The binder in this document covers a patch of its target built mainly from neighboring β-strands. Ala18, Cys19, Leu20, Leu30 and Val37 give the patch a greasy character, while Arg21, Arg31 and Arg33 add positive charge. Toward the edges lie the acidic residues Glu16, Glu69 and Asp70. A partner for this surface must therefore deal with oily and charged ground side by side.

The target is a DUF2442 domain-containing protein from Verrucomicrobiales. Every structure and binding effect described here is computed; none has been measured.

Target sequence: MSTTLDTTQPTLQDCEVACLRVTEDFRLSLRFRDGLVAELDFRDDLAEDHGPMSEPLRDPAYFAQVAIEDGVLVWPHGYDIDPVTLHTWARQGYIA

The binder is a nanobody, a single antibody domain that reaches its target largely through three loops, CDR1, CDR2 and CDR3. Residues are numbered sequentially along each chain as shown.

Starting nanobody: QVQLVESGGGLAKPGGSLRLSCVATGTVSDIQLMGWYRQAPGKDRELVAEINRSGRTRYADSVKGRFTISRDDAKNAVYLQMSDLKSEDTAVYYCNIIILDPSGDYNIFIDYWGQGTRVTVSS

Predicted starting complex, target first:
């Protein structure tokens, strides 16, 4: 018997970001490798103090410079978001 | 409605080359991602190469340095240049594109798949 499908946890490959669009200030539409599509709003999360690496993201023009590198969201100064965490946020529809 | 037409498959000898082409026709708008997948008999479909709208590429480890993906947005086309072909490259190759629904209120990503083009590498 082959256990090929629904595990309780997505694989790292499932959590790779395939497509990205910045739709409004701090708002991203995302498509993941496993087909999940969601929008996430980062405004409230970025207003909290998460240390100096996240601070540049508070500028909406800079936030919009996000790119996908090997399935991971990355900003020009090297800040990235763990893809498993991002996928979890996308699945639930909010950033926790 | 969008249709994808693949071409360029066929028989090659080890060390040979083939160039796959895929053209999207119909109501094509705002292509976000274009890619090639392959499926050998009895195996799962696997990503071979993809290229996003900014021109960034990604390749399966097994094809890095041998295959090159490119796109032509004016023709809504994606190409796979395959060099130094090996028997393990034998598969049906499928074109995939993801487009953005042009609705102003939606960020809907829509997938389209080709029917596949067969590549056989044998001595």
């Amino acid at each position: 018997m082959s256990t090929t499908l629904d595990t309780t946890q997505p694989t790292l490959q499932d959590c790779e970001v395939a497509c990205l669009r910045v739709t409004e200030d701090f708002r991203l539409s995302l498509r993941f490798r496993d087909g999940l599509v969601a929008e996430l709003d980062f405004r409230d999360d970025l207003a909290e103090d998460h240390g100096p690496m996240s601070e540049p993201l508070r500028d909406p023009a800079y936030f919009a410079q996000v790119a996908i590198e090997d399935g991971v969201l990355v900003w020009p100064h090297g800040y990235d978001i763990d893809p498993v965490t991002l996928h979890t946020w996308a699945r639930q529809g909010y950033i926790a | 409605q969008v249709q994808l037409v693949e071409s360029g498959g066929g028989l090659a000898k080890p060390g040979g080359s083939l160039r796959l082409s895929c053209v999207a026709t119909g109501t094509v708008s705002d292509i976000q991602l274009m890619g090639w997948y392959r499926q050998a008999p009895g195996k799962d479909r696997e990503l071979v190469a993809e290229i996003n709208r900014s021109g960034r590429t990604r390749y399966a480890d097994s094809v890095k340095g041998r295959f090159t993906i490119s796109r032509d947005d004016a023709k809504n086309a994606v190409y796979l240049q395959m060099s130094d072909l090996k028997s393990e490259d034998t598969a049906v190759y499928y074109c995939n594109i993801i487009i953005l629904d042009p609705s102003g209120d939606y960020n809907i990503f829509i997938d389209y798949w080709g029917q596949g083009t067969r590549v056989t590498v044998s001595s």

This is the first working design. Its modelled complex gives no trustworthy placement on the target, so its contacts cannot be read. Each round alters the working design, and a variant replaces it only if it is predicted to bind better.

## Round 1: Ile108Pro

Would you expect Ile108Pro, late in the long CDR3 loop, to help this binder engage the target? No, predicted engagement seems unaffected, and the working design stays as it is.

The substitution trades a flexible, greasy side chain for a compact ring that stiffens the backbone. Neither version is placed confidently, so the contacts cannot say why the change is neutral.

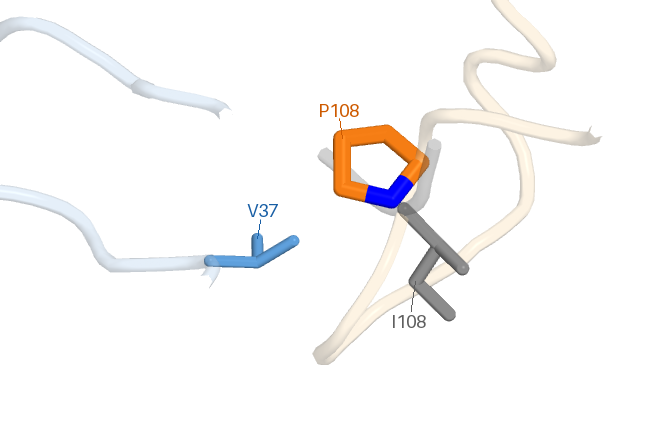
Close-up of Ile108Pro, with the old side chain in gray, the new one in orange and the target's Val37 in blue. Only one of the repeated predictions is pictured each time, with dashes for its possible hydrogen bonds; the text follows the consensus of the predictions, so the two can differ.

## Round 2: Phe109Val

For the Phe109Val variant, also in CDR3, which way does binding to the target move? Downward: binding is predicted to deteriorate, and Phe109 is kept.

Valine is still greasy, but it is much smaller than phenylalanine and has no aromatic ring. Lost bulk may be the reason, though without a dependable pose this remains an inference from chemistry alone.

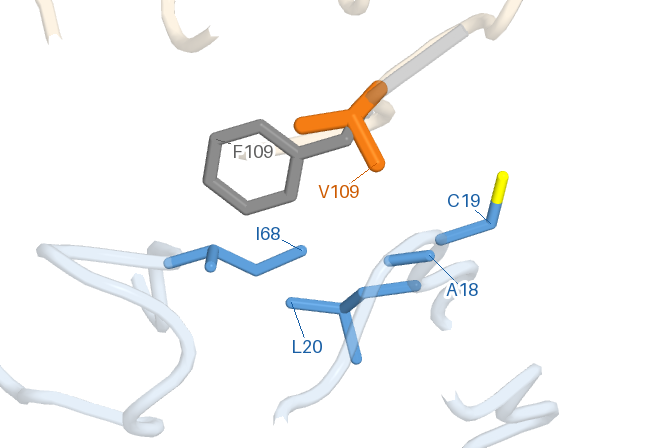
Close-up of Phe109Val, with the old binder laid onto the new pose and the target's Ala18, Cys19, Leu20 and Ile68 drawn.

## Round 3: Ser54Leu + Phe109Trp

Is the Ser54Leu + Phe109Trp variant affinity-enhancing, affinity-reducing or neutral toward the target? It is predicted to be affinity-reducing, so the working design carries on unchanged.

In CDR2, a small polar serine becomes a greasy leucine; in CDR3, one aromatic residue replaces another, larger one replacing smaller. The two changes arrive together and no contacts can be read, so the loss cannot be pinned on either.

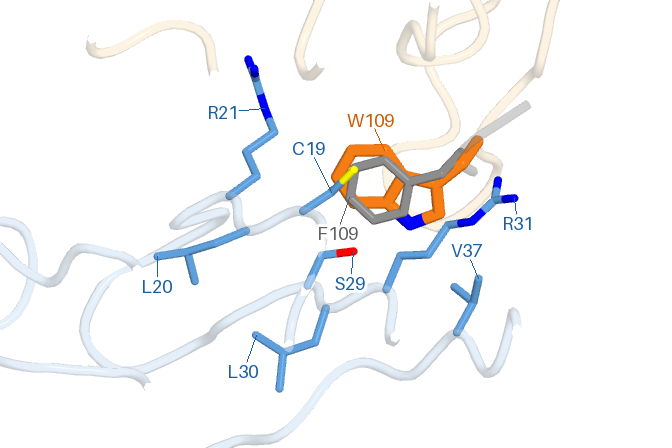
Close-up of Phe109Trp, with the target's Cys19, Leu20, Arg21, Ser29, Leu30, Arg31 and Val37 drawn.

## Round 4: Leu33Tyr

We are deciding which designs to keep, so should the Leu33Tyr variant bind the target worse than the working design? Yes, it is predicted to be worse, and Leu33 remains.

Position 33 sits in CDR1. Tyrosine is bulkier than leucine and carries a polar hydroxyl group, so it may suit a spot sized for a smaller, fully greasy side chain poorly. No reliable contacts are available to test that idea.

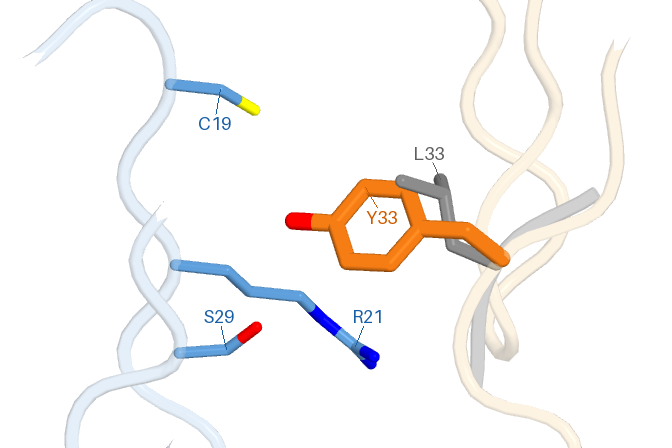
Close-up of Leu33Tyr, with the old binder laid onto the new pose and the target's Cys19, Arg21 and Ser29 drawn.

## Round 5: Ser54Leu + Pro102Lys + Gly104Asn

Would you expect Ser54Leu + Pro102Lys + Gly104Asn to help this binder engage the target? No, the combination is predicted to hinder engagement, and it is set aside.

One substitution makes CDR2 greasier. The other two alter CDR3, where a rigid proline becomes a charged lysine and a flexible glycine gains a polar side chain. The poses are too uncertain to explain the loss, and nothing here separates the three contributions.

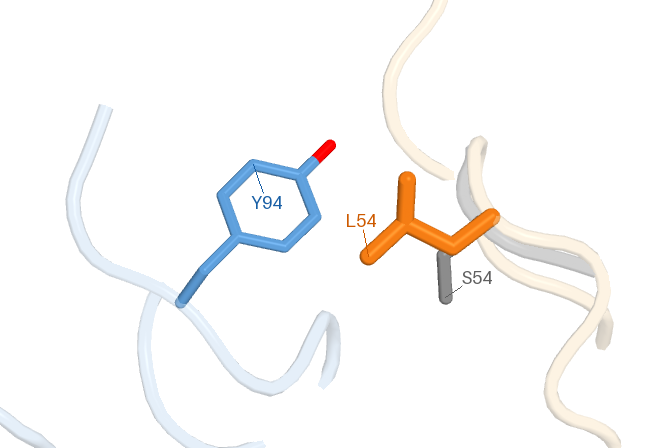
Close-up of Ser54Leu, with the old binder laid onto the new pose and the target's Tyr94 drawn.

## Round 6: Pro102Lys + Tyr106Val

For the Pro102Lys + Tyr106Val variant, which way does binding to the target move? There is no clear direction: predicted binding stays about the same, and the working design is not replaced.

Both positions are in CDR3. One gains a positive charge, while the other loses an aromatic ring and its hydroxyl group. Two neutral changes, or two that offset each other, would look alike here, and the modelled contacts are too uncertain to decide between them.

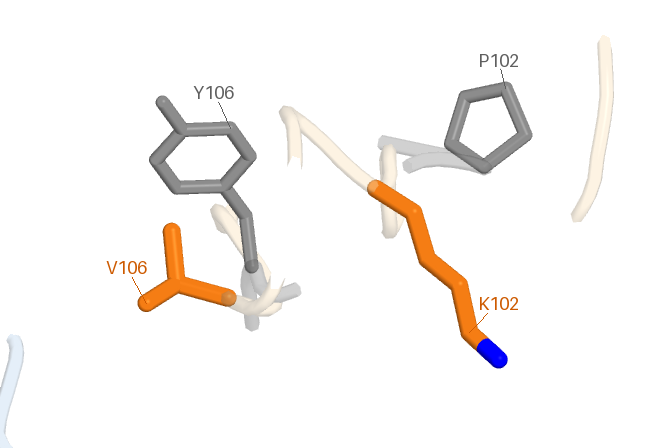
Close-up of Pro102Lys and Tyr106Val, with no target residue close enough to be drawn.

## Round 7: Ile98Asn

Is Ile98Asn, near the beginning of CDR3, affinity-enhancing, affinity-reducing or neutral toward the target? It is predicted to be affinity-reducing, so Ile98 stays.

Isoleucine is greasy, whereas asparagine is polar and prefers to keep company with water or hydrogen-bonding partners. A poor match to greasy surroundings is a plausible reason, but there are still no dependable contacts to confirm it.

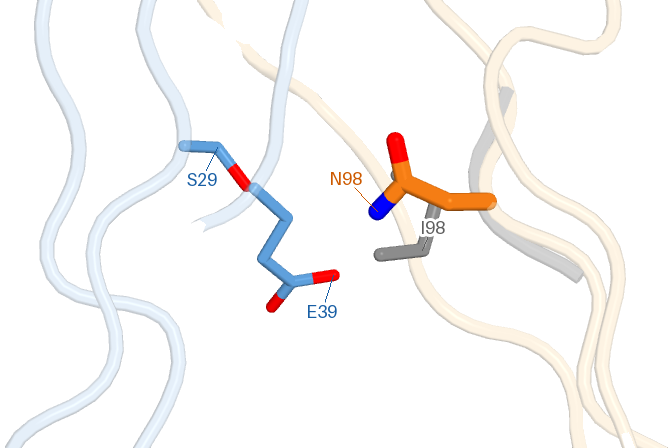
Close-up of Ile98Asn, with the old binder laid onto the new pose and the target's Ser29 and Glu39 drawn.

## Round 8: Pro102Lys + Ile108Pro + Ile110Pro

With the same choice to make about which designs to keep, should the Pro102Lys + Ile108Pro + Ile110Pro variant bind the target worse than the working design? No, it is predicted to bind far better, and it becomes the new working design.

All three changes are in CDR3, and the complex can now be read. Pro108 rests against the target's Val37, while Pro110 makes only slight contact with the target's Arg31. Lys102 lies near the target's Arg21, a pairing of like charges that should not help. Two added prolines may steady the loop, but the gain belongs to the combination. Ile108Pro alone is neutral in round 1.

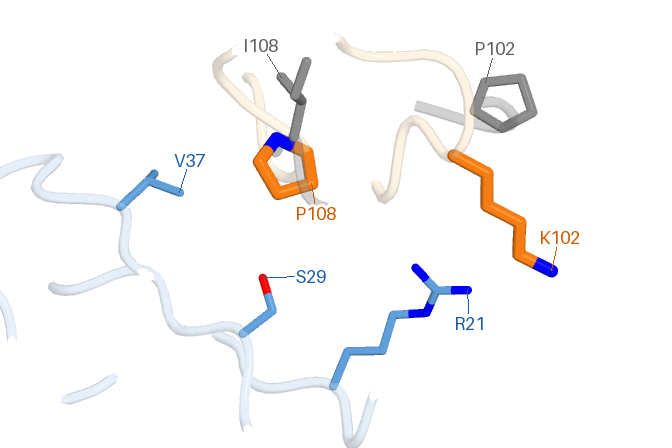
Close-up of Pro102Lys and Ile108Pro, with the target's Arg21, Ser29 and Val37 drawn.

## Round 9: Glu50Arg + Arg58Lys + Asn107Thr

Would you expect Glu50Arg + Arg58Lys + Asn107Thr to help the new working design engage the target? No, it should hinder engagement severely, according to the prediction, and all three original residues stay.

In the working design, Glu50 in CDR2 forms a salt bridge with the target's Arg33. Arg58, also in CDR2, pairs with the target's Glu16 despite sitting near Arg33, and Asn107 in CDR3 lightly touches the target's Arg31 and Val37. The variant has no confident pose. Reversing the charge at position 50 would set arginine against arginine, a likely contributor, though the three effects are not separated.

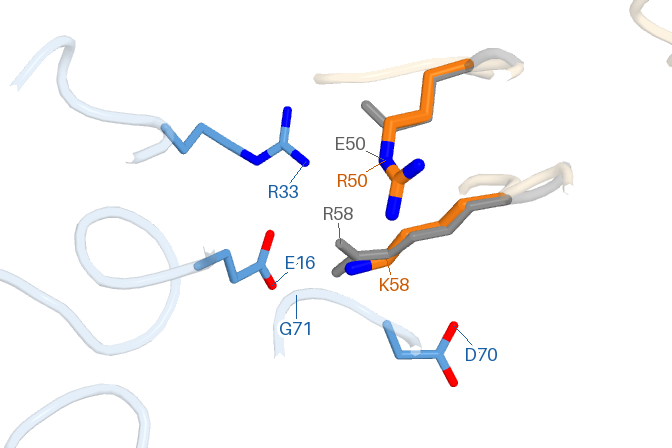
Close-up of Glu50Arg and Arg58Lys, with the variant laid onto the earlier design's pose and the target's Glu16, Arg33, Asp70 and Gly71 drawn.

## Round 10: Leu33Gln + Ile98Val + Pro110Leu

For the Leu33Gln + Ile98Val + Pro110Leu variant, which way does binding to the target move? Sharply downward: binding is predicted to be far worse, and the working design is retained.

Leu33 sits against the target's Ala18, and Ile98 against its Cys19 and Arg31. Pro110 only grazes Arg31. The variant loses its dependable placement. Putting a polar glutamine in place of Leu33 probably suits the greasy contact with Ala18 badly, but the other two substitutions may share the blame.

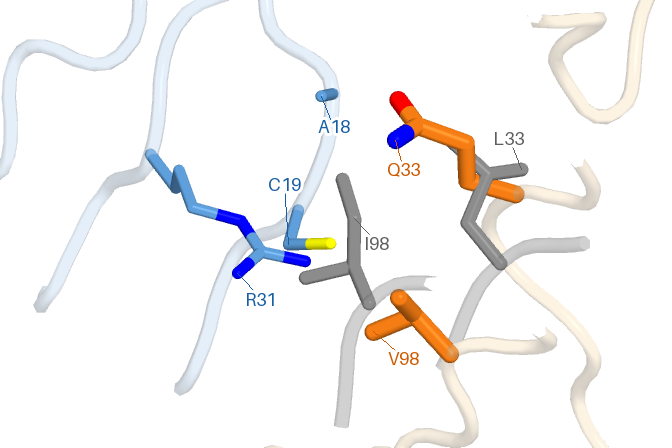
Close-up of Leu33Gln and Ile98Val, with the target's Ala18, Cys19 and Arg31 drawn.

## Round 11: Phe109Asp

Is Phe109Asp affinity-enhancing, affinity-reducing or neutral toward the target? It is predicted to be strongly affinity-reducing, so Phe109 stays.

Here a single substitution tests the position. Phe109 lies against the target's Cys19, Leu20, Ser29, Leu30 and Arg31, and its backbone also hydrogen-bonds to Arg31. Aspartate is small and negatively charged. The target's arginine might welcome that charge, but the greasy neighbors would not, which probably outweighs any benefit. The variant's own contacts cannot be read.

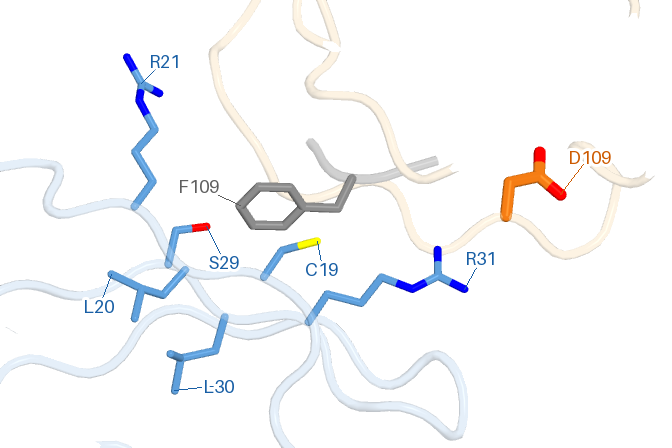
Close-up of Phe109Asp, with the variant laid onto the earlier design's pose and the target's Cys19, Leu20, Arg21, Ser29, Leu30 and Arg31 drawn.

## Round 12: Leu100Ile + Phe109Tyr

Should we expect the Leu100Ile + Phe109Tyr variant to bind the target worse than the working design? Yes, it is predicted to be far worse, and it is not kept.

Both substitutions look mild. Leu100 in CDR3 rests against the target's Arg21, and isoleucine is the same size but differently branched. Tyrosine keeps the aromatic ring of Phe109 and adds a hydroxyl group. With no confident pose for the variant, the contacts do not explain so large a loss or show which change matters more.

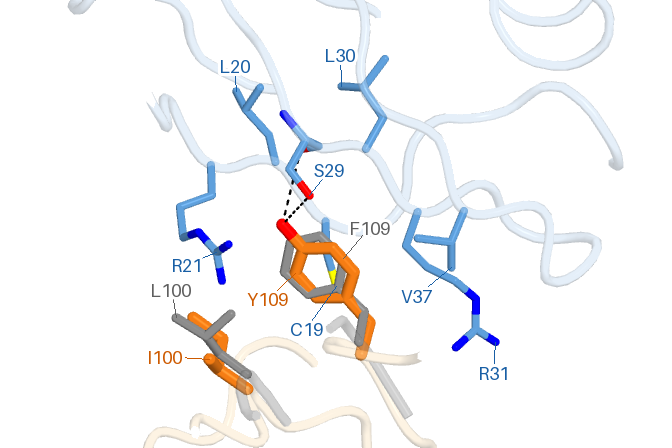
Close-up of Leu100Ile and Phe109Tyr, with the target's Cys19, Leu20, Arg21, Ser29, Leu30, Arg31 and Val37 drawn.

## Round 13: Lys102Arg + Phe109Leu

Would you expect Lys102Arg + Phe109Leu to help this binder engage the target? No, the pair should hinder engagement badly, by prediction, and the working design holds.

Lys102 already sits near the target's Arg21, and arginine keeps the same positive charge there. Leucine keeps position 109 greasy but removes the ring that spans several target residues. Losing that aromatic surface is a reasonable suspect, although the paired change prevents a firm verdict.

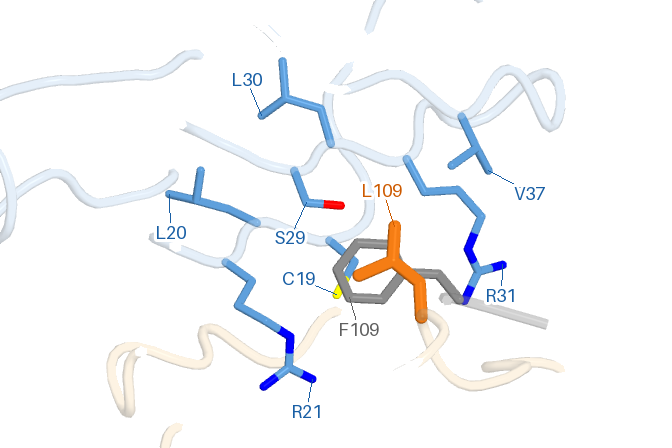
Close-up of Phe109Leu, with the target's Cys19, Leu20, Arg21, Ser29, Leu30, Arg31 and Val37 drawn.

## Round 14: Pro110Lys

For the Pro110Lys variant, which way does binding to the target move? Steeply downward: binding is predicted to deteriorate by a large margin, and Pro110 stays.

This substitution stands alone. Pro110 has only a slight contact with the target's Arg31, so there is little direct contact to lose. Lysine, however, brings a positive charge toward a positively charged neighbor, and that repulsion may be the cause. The variant is not placed confidently.

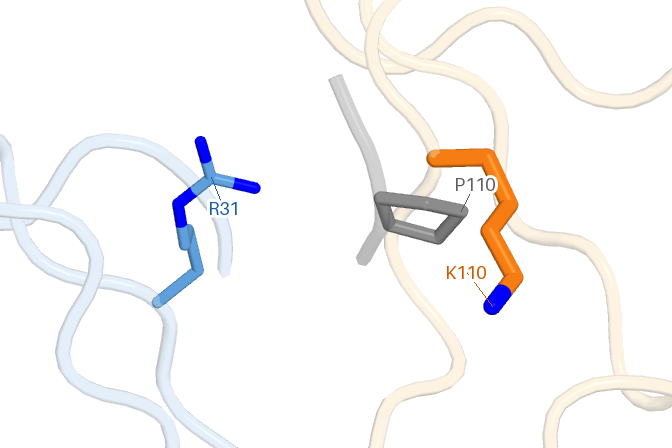
Close-up of Pro110Lys, with the target's Arg31 drawn.

## Round 15: Arg56Ile + Arg58Tyr

Is the Arg56Ile + Arg58Tyr variant affinity-enhancing, affinity-reducing or neutral toward the target? It is predicted to be strongly affinity-reducing, and both arginines remain.

These CDR2 residues face the acidic edge of the site. Arg56 lightly touches the target's Ile68 and Glu69, while Arg58 forms a salt bridge with Glu16. The variant removes both positive charges, so weaker attraction to the target's acids is a likely reason. How the loss divides between the positions is unknown.

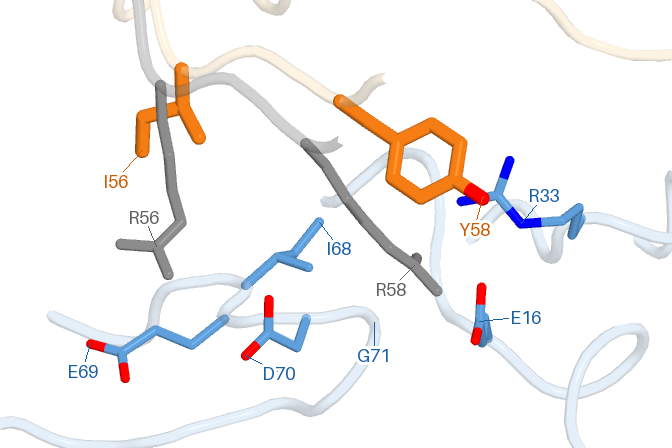
Close-up of Arg56Ile and Arg58Tyr, with the target's Glu16, Arg33, Ile68, Glu69, Asp70 and Gly71 drawn.

## Round 16: Tyr106Val + Phe109Trp

Choosing again which designs to keep, should the Tyr106Val + Phe109Trp variant bind the target worse than the working design? No, it is predicted to bind better, and it becomes the new working design.

Position 106 changes little, since tyrosine and valine both make only light contact with the target's Val37. Trp109 keeps the contacts with Cys19, Leu20, Ser29 and Arg31, gives up Leu30, and adds Arg21 and Val37. It also gains a hydrogen bond to Ser29 and keeps the one from its backbone to Arg31. Leu33 now reaches Cys19 too. The larger aromatic surface probably helps, but the two substitutions are not tested apart. Phe109Trp also appears in the losing pair of round 3, so its value may depend on the rest of the binder.

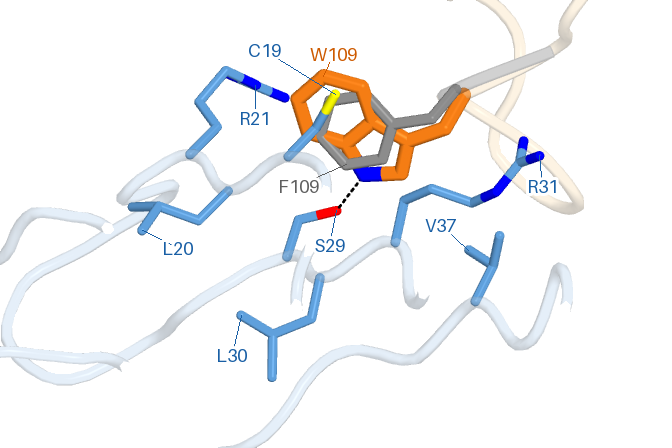
Close-up of Phe109Trp, with the target's Cys19, Leu20, Arg21, Ser29, Leu30, Arg31 and Val37 drawn.

## Round 17: Glu50Tyr + Val106Met

Would you expect Glu50Tyr + Val106Met to help the updated design engage the target? No, it should hinder engagement greatly, the prediction says, so Glu50 and Val106 stay.

Glu50 supplies the negative charge that pairs with the target's Arg33, and tyrosine cannot replace that salt bridge. This is the likelier source of trouble, because Val106 only skims the target's Val37. Still, the substitutions come together and the variant has no dependable pose.

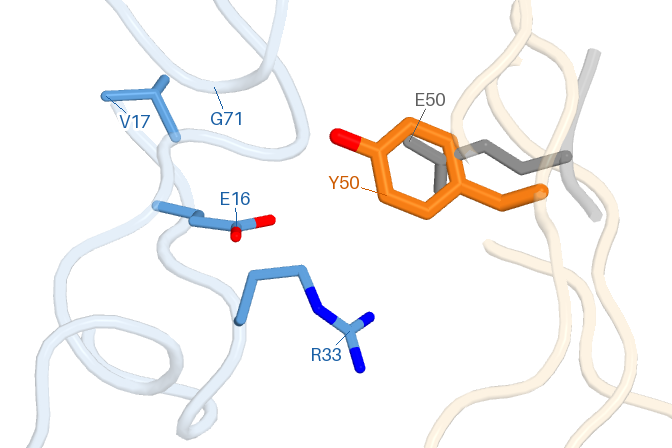
Close-up of Glu50Tyr, with the target's Glu16, Val17, Arg33 and Gly71 drawn.

## Round 18: Asn107Val

For the Asn107Val variant, which way does binding to the target move? Far downward: binding is predicted to be much worse, and Asn107 is kept.

Asn107 has just a slight contact with the target's Val37, and a greasy valine might seem a natural partner there. The prediction disagrees. Such a small contact does not explain so large a loss, and the variant's uncertain pose offers no further clue.

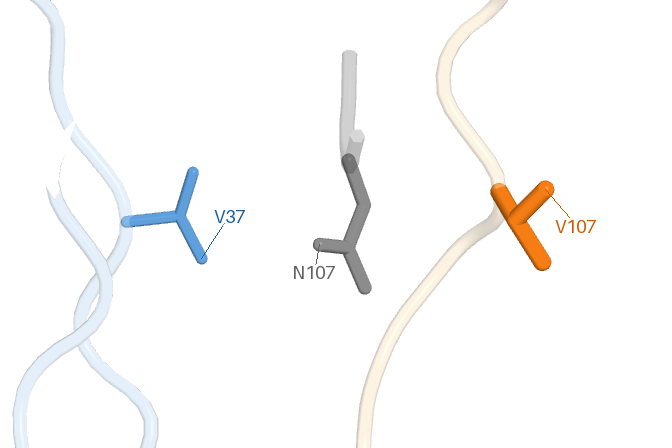
Close-up of Asn107Val, with the variant laid onto the earlier design's pose and the target's Val37 drawn.

## Round 19: Arg56Lys

Is Arg56Lys affinity-enhancing, affinity-reducing or neutral toward the target? It is predicted to be affinity-enhancing, and the variant becomes the working design.

Arg56 only brushes the target's Ile68 and Glu69. Lys56 forms a salt bridge with Glu69, and its side chain hydrogen-bonds to the backbone of Ile68. Both residues are positively charged, so the gain probably reflects lysine's different size and shape rather than charge alone. Elsewhere, the binder's Tyr37 now lies against the target's Arg33.

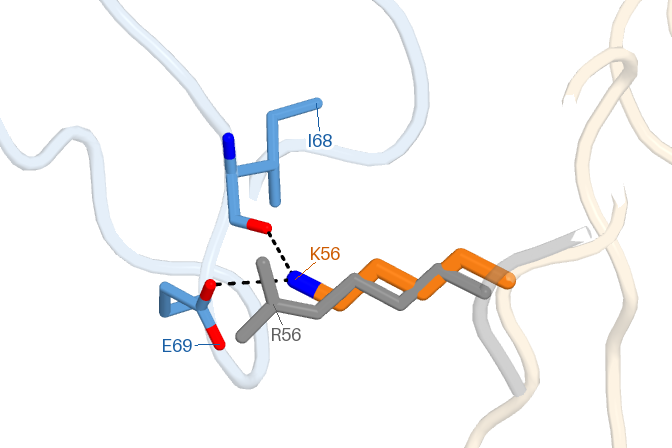
Close-up of Arg56Lys, with the target's Ile68 and Glu69 drawn.

## The design at the end

The best design overall is the one from round 19. It carries Arg56Lys, Pro102Lys, Tyr106Val, Ile108Pro, Phe109Trp and Ile110Pro relative to the start, and it is predicted to bind far better. Its modelled interface earns only moderate confidence.

Final nanobody: QVQLVESGGGLAKPGGSLRLSCVATGTVSDIQLMGWYRQAPGKDRELVAEINRSGKTRYADSVKGRFTISRDDAKNAVYLQMSDLKSEDTAVYYCNIIILDKSGDVNPWPDYWGQGTRVTVSS

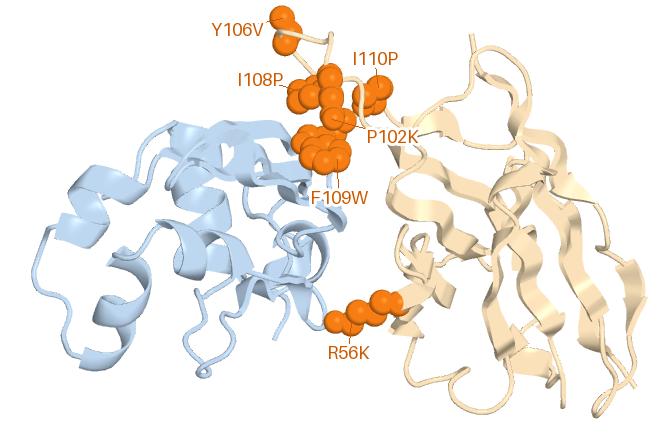
The whole final complex, with the target in pale blue, the binder in pale orange and the side chains that differ from the start as orange spheres.

## What this target wants from a binder

The predictions favor a large aromatic residue at position 109, set against the target's greasy strands and Arg31. Tryptophan is in the best design, while valine and aspartate each lose on their own. Tyrosine and leucine lose only in pairs, so the case against them is less certain.

Around that center, the predictions favor greasy residues at 33 and 98. Leu33 meets Ala18 and Cys19, and Ile98 meets Cys19 and Arg31; the polar substitutions tried at these positions all appear in losing variants. Leu100 rests against Arg21, but its one replacement was tested only in a pair.

Charge needs matching to place. Glu50 answers the target's Arg33, and Asp111, never varied here, forms a salt bridge with Arg31. On the acidic side, Lys56 pairs with Glu69, and Arg58 with Glu16 and Asp70. Removing or reversing these charges accompanies large predicted losses, though always alongside other substitutions.

Prolines at 108 and 110 belong to a strongly improved combination, but their separate shares are unknown. Lysine at 110 is best avoided, and Asn107 is best left alone even though its contact is slight. Lys102 sits near Arg21 with the same charge, so its presence in the final design is no proof that it helps.